Antibody substitutions against a ZinT domain-containing protein

The target is a ZinT domain-containing protein from Bacillota.

Target sequence: MKEPHYHLYLDDDEHSIIIRSLNTLKTELIENGITTDAVDDLIVKVGHAPQKKLKVVEKSVDDAR

Starting antibody Fv, numbered sequentially along each chain: VH: QITLKESGPTLVKPTQTLTLTCTVSGFDLTKYDVHWIRQPPGKALEWLGVIFRNGKTVYNAAFMSRLTITKDNSKNQVVLTMNNMDPVDTATYYCARIEYFRMSFEYWGQGTLVTVSS VL: DIQMTQSPSSLSASVGDRVTITCKASQDIVLLLAWYQQKPGKAPKLLIYDGKFRHTGVPDRFSGSGYGTDFTFTISSLQPEDIATYFCQQSMGLPYTFGQGTKLEIK

Computed backbone of the complex, before any changes:
């Protein structure tokens, strides 16, 4: 059984901010002599997120529960 | 006003040690890292190393055997020392700072040309 | 180390021309690439960061695109003041590395 995952919908600015934030964390890990492997993987994963325009449909009140 | 300025000798003989000082203004060395980058005439820029805000350093492996970067936070000074200079080390030397949200070198010193010759 | 290979090495164009310069990274740098302008005797000036965003005060004739390993820098309508050397820089990993530059001249 596979665990559920999180889903994000980002514009260009949000995408860039996340990548810069992860790269800043990477620099601090290097500064403190800590491995960057997990952050490197995450930079690549977020960086390669597909850029697609999705149609947004407003959910009903019953769905908000 | 953020500024960086390199100072030191412009002529060094082979085998001598180069010492350059980067004097900074408009920001706190306890909060920002400072990088050293050089450019041989007509060639690509070469990243030499960084001194982090906590005082630790990372050097380019190509130079690490003869490169030392230190700083004095209270004097706003970052010092580059490079041993055993050779004519191929002739270059313009820059100190530079990254803008954290862009991860690119937004602030550069004017650079100082160091010529290594007999 | 991540190698940055830039082409062409030099370029001659007329005022008003569209100019295109490319950089290739030897490994994936996602979007972590900057473009600089350098005039003789001067320090580099940041033009483009994160592959496509213009730094403050940079005219909109300068643009960048690309992703992963292949990046493009464009001047949409060349101006006389654009005579300079242009180069890319990756910030994915240390040591940071730079393209060898493209010397741009006006015909």
């Amino acid at each position: 059984m596979k665990e559920p995952h999180y889903h994000l919908y980002l514009d260009d600015d949000e995408h860039s901010i996340i990548i810069r934030s992860l790269n800043t964390l990477k620099t601090e890990l290097i500064e403190n002599g800590i491995t960057t492997d997990a952050v490197d993987d995450l930079i690549v994963k977020v960086g390669h997120a597909p850029q697609k325009k999705l149609k947004v449909v407003e959910k009903s009140v019953d769905d908000a529960r | 006003q953020i500024t960086l300025k390199e100072s030191g000798p412009t002529l060094v003989k082979p085998t001598q040690t180069l010492t350059l000082t980067c004097t900074v203004s408009g920001f706190d060395l306890t909060k920002y890292d400072v990088h050293w980058i050089r450019q041989p005439p007509g060639k690509a820029l070469e990243w030499l190393g960084v001194i982090f805000r906590n005082g630790k350093t990372v050097y380019n492996a190509a130079f690490m055997s003869r490169l030392t970067i230190t700083k004095d936070n209270s004097k706003n000074q970052v010092v580059l020392t490079m041993n055993n200079m050779d004519p191929v080390d002739t270059a313009t030397y820059y100190c530079a700072r990254i803008e954290y949200f862009r991860m690119s070198f937004e602030y550069w010193g004017q650079g100082t040309l160091v010529t290594v010759s007999s | 180390d991540i190698q940055m290979t830039q082409s062409p090495s030099s370029l001659s164009a007329s005022v008003g021309d569209r100019v295109t310069i490319t950089c290739k990274a030897s490994q994936d740098i996602v979007l972590l690439l900057a473009w600089y302008q350098q005039k003789p005797g001067k320090a580099p000036k940041l033009l483009i960061y994160d592959g496509k965003f213009r730094h403050t005060g940079v005219p909109d004739r300068f643009s960048g695109s690309g992703y992963g390993t292949d990046f493009t820098f464009t001047i949409s309508s060349l101006q006389p003041e654009d005579i300079a050397t242009y180069f890319c820089q990756q910030s994915m990993g240390l040591p940071y590395t730079f393209g060898q530059g493209t010397k741009l001249e006006i015909k």

Every structure and binding outcome here is a prediction from a modeled interface, not a measurement.

The first variant puts methionine in place of heavy Phe101 and tryptophan in place of light Leu31. The starting design, our initial incumbent, has no reliable bound structure, so its contacts are unknown. What the pair produces is weaker predicted binding. It also fails to dock convincingly, leaving no contacts to explain why.

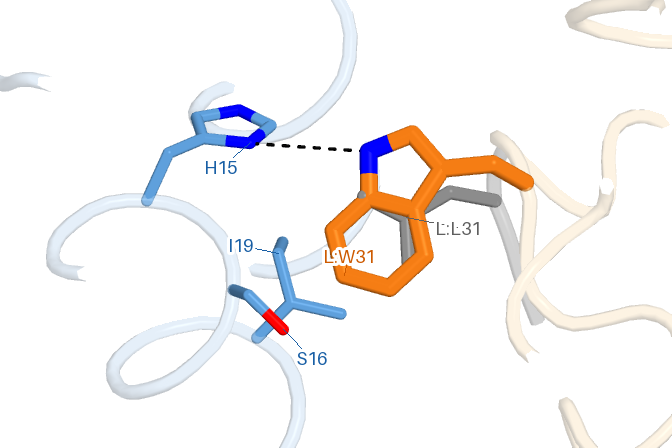
Tryptophan in place of light Leu31 near target His15, Ser16 and Ile19, with the old side chain gray, the new one orange and target residues blue. Dashes in these pictures mark polar contacts in a single prediction; the discussion ignores those that don't recur across predictions.

Next come phenylalanine in place of heavy Asn54 and histidine in place of heavy Met103. Relative to the incumbent, this variant is predicted to bind about the same, and it is set aside. Heavy Phe54 rests against target Glu31 with a backbone hydrogen bond, while heavy His103 contacts target Asn23 and hydrogen-bonds to Thr24, apparently without net benefit.

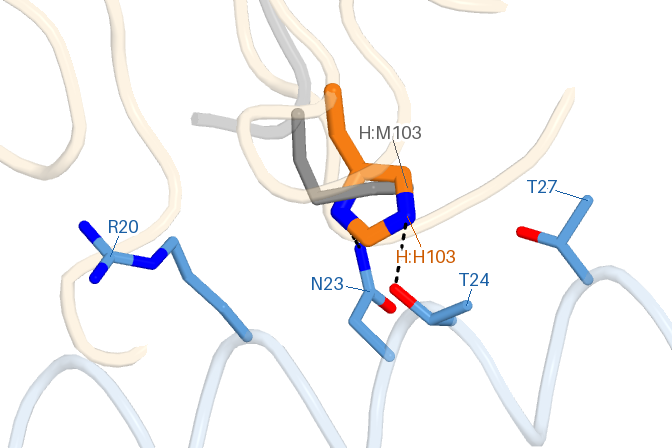
Histidine in place of heavy Met103, with target Arg20, Asn23, Thr24 and Thr27.

Leucine in place of heavy Phe101, together with threonine in place of light Leu94, disfavors binding in the model. No trustworthy pose emerges, and neither substitution can be singled out.

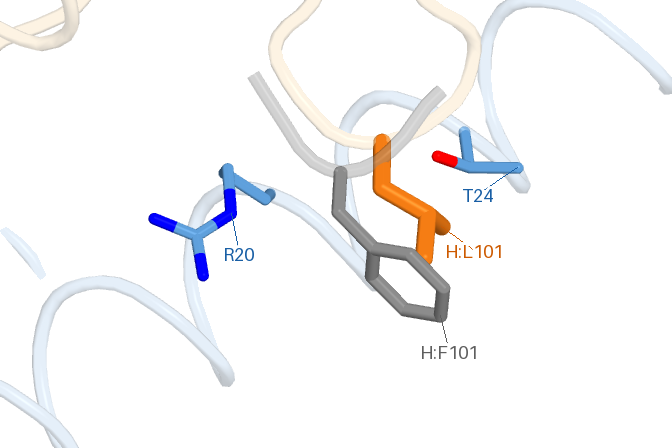
Leucine in place of heavy Phe101, with target Arg20 and Thr24.

The variant with leucine in place of light Asp28 and alanine in place of light Ser91 is expected to bind less tightly than the incumbent. Both substitutions remove hydrogen-bonding groups, though with the placement uncertain, that explanation is only a guess.

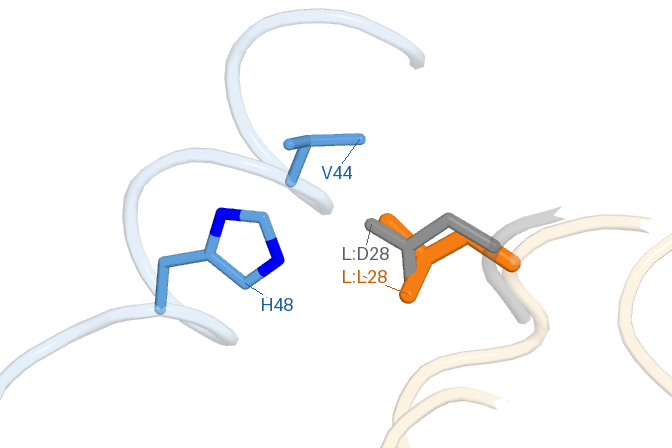
Leucine in place of light Asp28, with target Val44 and His48.

With tyrosine in place of heavy Phe52 and aspartate in place of light Gly93, predicted affinity roughly equals the incumbent's. The binding geometry remains unresolved, and the starting design stays.

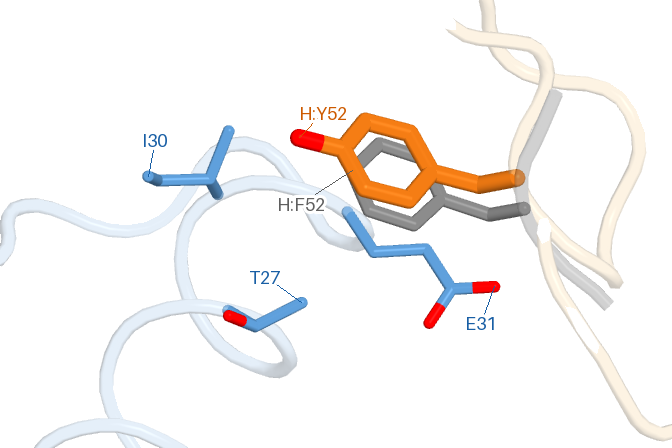
Tyrosine in place of heavy Phe52, with target Thr27, Ile30 and Glu31.

If we introduce methionine in place of heavy Phe101 and alanine in place of heavy Arg102, computed binding holds about steady. Heavy Met101 makes a backbone hydrogen bond to target Arg20, which heavy Ala102 only grazes. Such a bond needs no particular side chain, which may explain the tolerance. Neither substitution is kept.

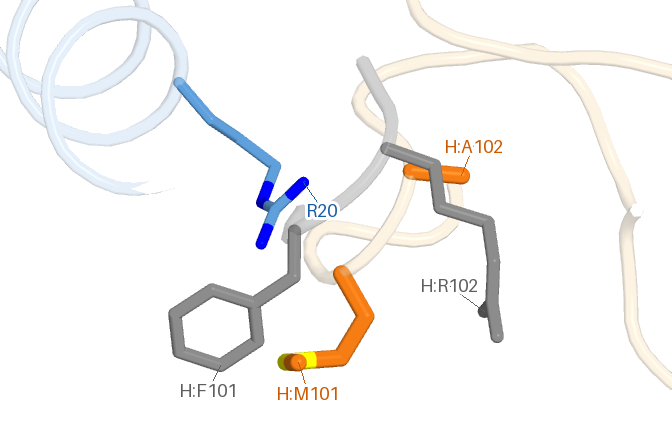
Methionine and alanine in place of heavy Phe101 and Arg102, with target Arg20.

Serine in place of heavy Asn54 and glutamate in place of light Asp50 produce essentially unaltered predicted binding, so the incumbent stands. Heavy Ser54 hydrogen-bonds to target Glu31, and light Glu50 forms a salt bridge with target Arg20 and a hydrogen bond to Ser16. Both substitutions are conservative, so they may offer little the originals cannot.

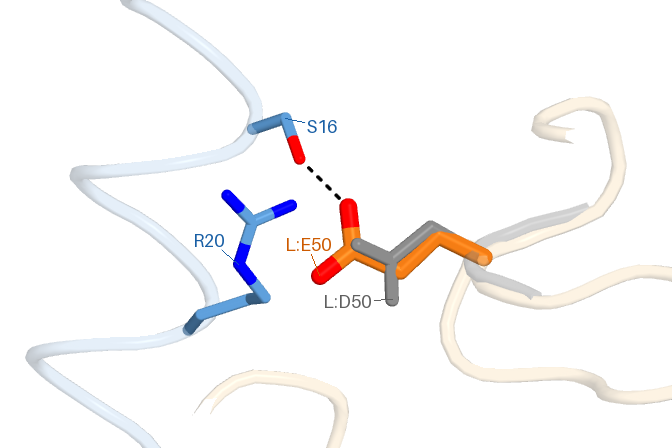
Glutamate in place of light Asp50, with target Ser16 and Arg20.

Now take lysine in place of heavy Arg53, in CDR-H2. Relative to the incumbent, it is predicted to bind better, and it is carried forward. The lysine forms salt bridges with target Glu28 and Glu31 and lies against the latter. Arginine is positive too, so the advantage probably comes from how the slimmer lysine fits these glutamates, one helical turn apart.

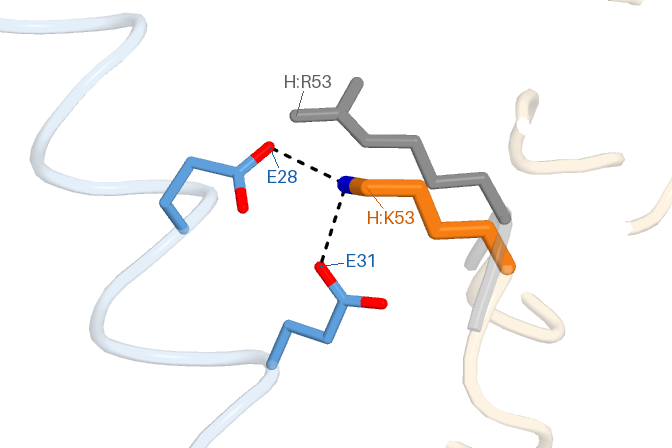
Lysine in place of heavy Arg53, with target Glu28 and Glu31.

In this incumbent, light Leu31 in CDR-L1 sits against target Ser16 and Ile19. Phenylalanine in its place disfavors modeled binding and is dropped. The ring retains both contacts and adds target His15, so touching more is not enough. A rigid aromatic group may suit this stretch of helix less well than an aliphatic one.

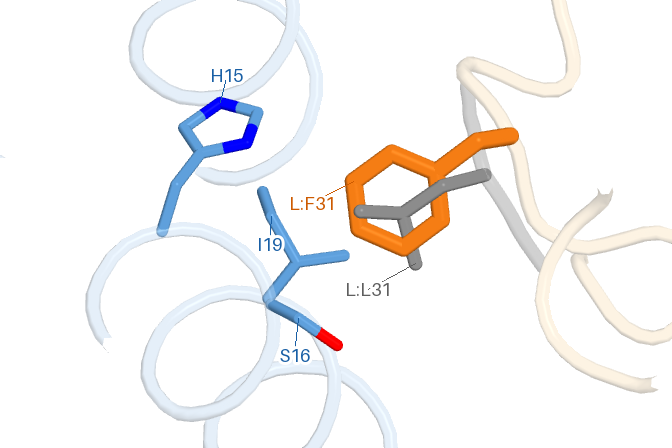
Phenylalanine in place of light Leu31, with target His15, Ser16 and Ile19.

Another variant has tyrosine in place of that same light Leu31 and aspartate in place of heavy Asn54, which contacts and hydrogen-bonds to target Glu31. By prediction, it should bind less tightly than the incumbent. Light Tyr31 adds hydrogen bonds to target His15 and Ser16, but heavy Asp54 sets a negative charge beside target Glu31. Among other shifts, heavy Lys53 loses its salt bridge to target Glu28, while heavy Lys56 gains contacts. Charge repulsion and the aromatic ring could each contribute.

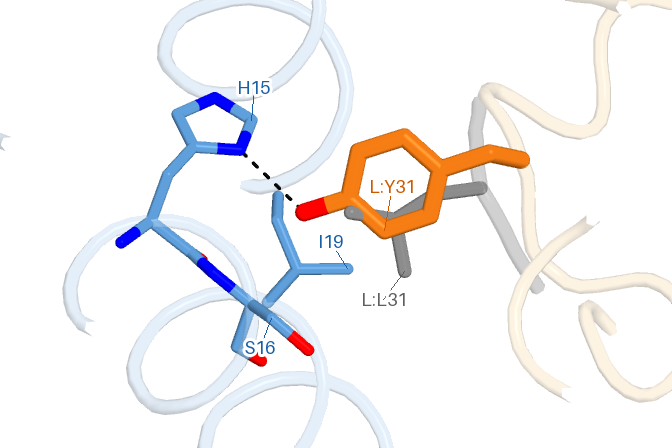
Tyrosine in place of light Leu31, with target His15, Ser16 and Ile19.

Heavy Phe52 leans on target Ile30 and Glu31, while heavy Phe101 meets target Arg20 through packing and a backbone hydrogen bond. With isoleucine in place of the first and tyrosine in place of the second, predicted affinity trails the incumbent's by a wide margin. The model no longer finds a dependable pose. Losing the flat ring at heavy position 52 may matter, but so may the added hydroxyl at 101.

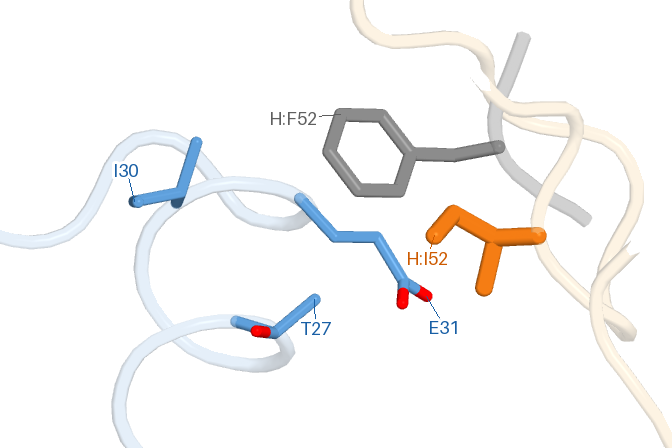
Isoleucine in place of heavy Phe52, with target Thr27, Ile30 and Glu31.

Suppose we introduce alanine in place of heavy Val58, which just brushes target Ile30, and glycine in place of light Asp28, which hydrogen-bonds to target His48. We see far looser computed binding, and the pose becomes uncertain. Glycine cannot make that side-chain bond and may slacken CDR-L1, although the valine could also be supporting its own loop.

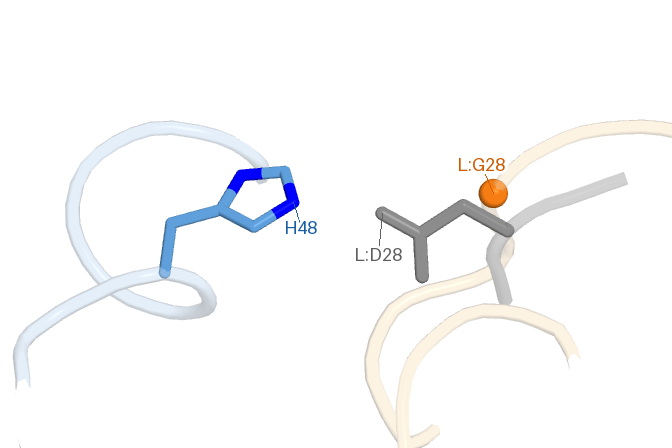
Glycine in place of light Asp28, with target His48.

Next are glutamate in place of heavy Met103, which lies against target Asn23 and Thr24, and tyrosine in place of light Val30, which touches target Ile19 and Gly47. What they produce is tighter predicted binding, and both join the incumbent. Heavy Glu103 forms a salt bridge with target Arg20 and hydrogen-bonds to Asn23 and Thr27. Light Tyr30 keeps the valine's contacts and reaches target Ile43. Better polar pairing, broader hydrophobic coverage or both presumably outweigh losses elsewhere, including a salt bridge from light Lys52 to target Asp12.

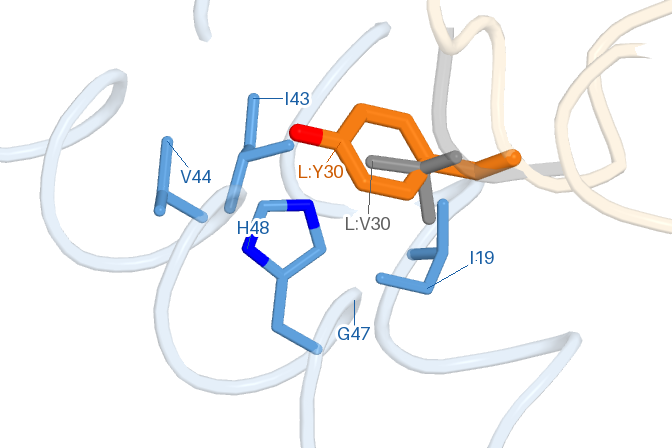
Tyrosine in place of light Val30, with target Ile19, Ile43, Val44, Gly47 and His48.

Consider tyrosine in place of light Phe53, which rests on target Ser16, and leucine in place of light Met92, whose backbone hydrogen-bonds to target Asn23. Relative to the incumbent, this variant is expected to bind better, and both substitutions are kept. Those contacts persist, light Tyr53 adds a hydrogen bond to target Asp13, and light Lys52 regains its bridge to target Asp12. The new hydroxyl is a plausible contributor, but its effect is not isolated.

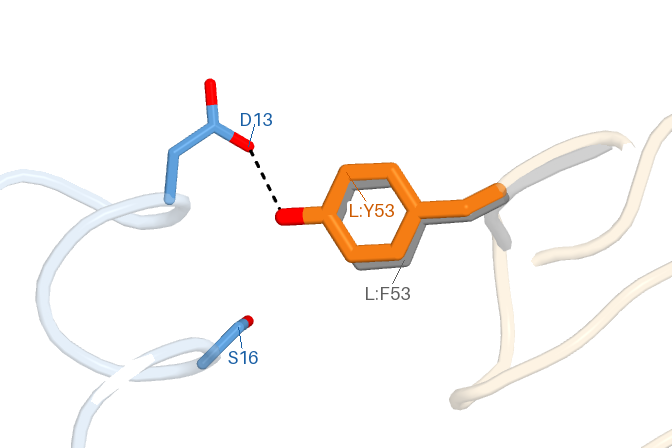
Tyrosine in place of light Phe53, with target Asp13 and Ser16.

Light Leu31 still contacts target Ser16 and Ile19, while light Tyr96 scarcely reaches target Thr27. Isoleucine in place of the leucine, with tryptophan in place of the tyrosine, favors predicted binding, and both are adopted. Each keeps its predecessor's contacts. Elsewhere, the backbone bond from light Leu92 moves from target Asn23 to Lys26, and light Tyr67 leaves target Ile19. A subtle change in fit is possible, but the contacts do not clearly explain the gain.

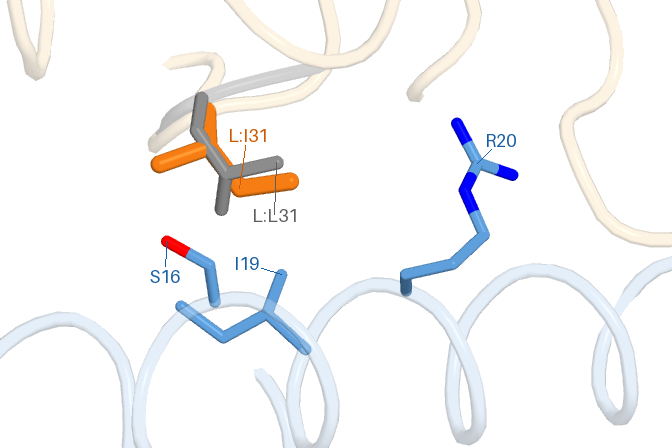
Isoleucine in place of light Leu31, with target Ser16, Ile19 and Arg20.

This incumbent is the overall best, with a confidently modeled interface and far better predicted binding than the start. It carries heavy Lys53 and Glu103, plus light Tyr30, Ile31, Tyr53, Leu92 and Trp96.

Final sequence: VH: QITLKESGPTLVKPTQTLTLTCTVSGFDLTKYDVHWIRQPPGKALEWLGVIFKNGKTVYNAAFMSRLTITKDNSKNQVVLTMNNMDPVDTATYYCARIEYFRESFEYWGQGTLVTVSS VL: DIQMTQSPSSLSASVGDRVTITCKASQDIYILLAWYQQKPGKAPKLLIYDGKYRHTGVPDRFSGSGYGTDFTFTISSLQPEDIATYFCQQSLGLPWTFGQGTKLEIK

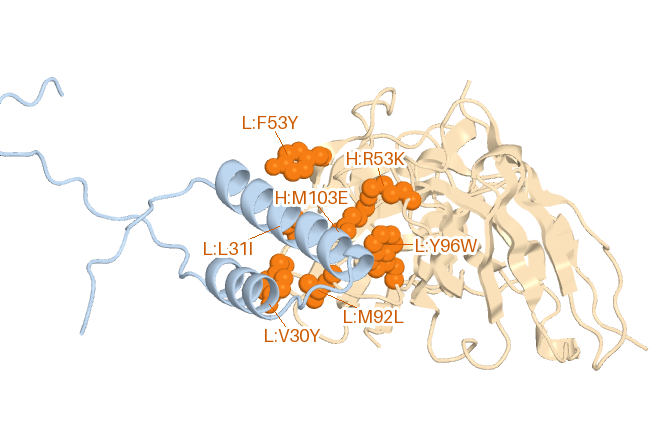
The whole final complex, with the target pale blue, the binder pale orange and side chains that differ from the start as orange spheres.

The predictions favor a binder that matches the charges along the target's helical stretch from Asp12 to Asn32. The clearest preference is lysine at heavy 53, facing target Glu28 and Glu31, flanked by aromatic heavy Phe52 and neutral heavy Asn54. Target Arg20 takes acidic partners, heavy Glu103 and light Asp50, with heavy Phe101 packed alongside. Target Ile19 is covered by the ring of light Tyr30 and by aliphatic light Ile31 and Leu32. At the edges, light Tyr53 and Asp28 supply hydrogen bonds to target Asp13 and His48, respectively.

The predictions disfavor aromatic rings at light 31. Less certainly, since the evidence comes from paired substitutions, they also argue against an acid at heavy 54, removing the polar side chain at light 28, and replacing heavy Phe52 and Phe101 together.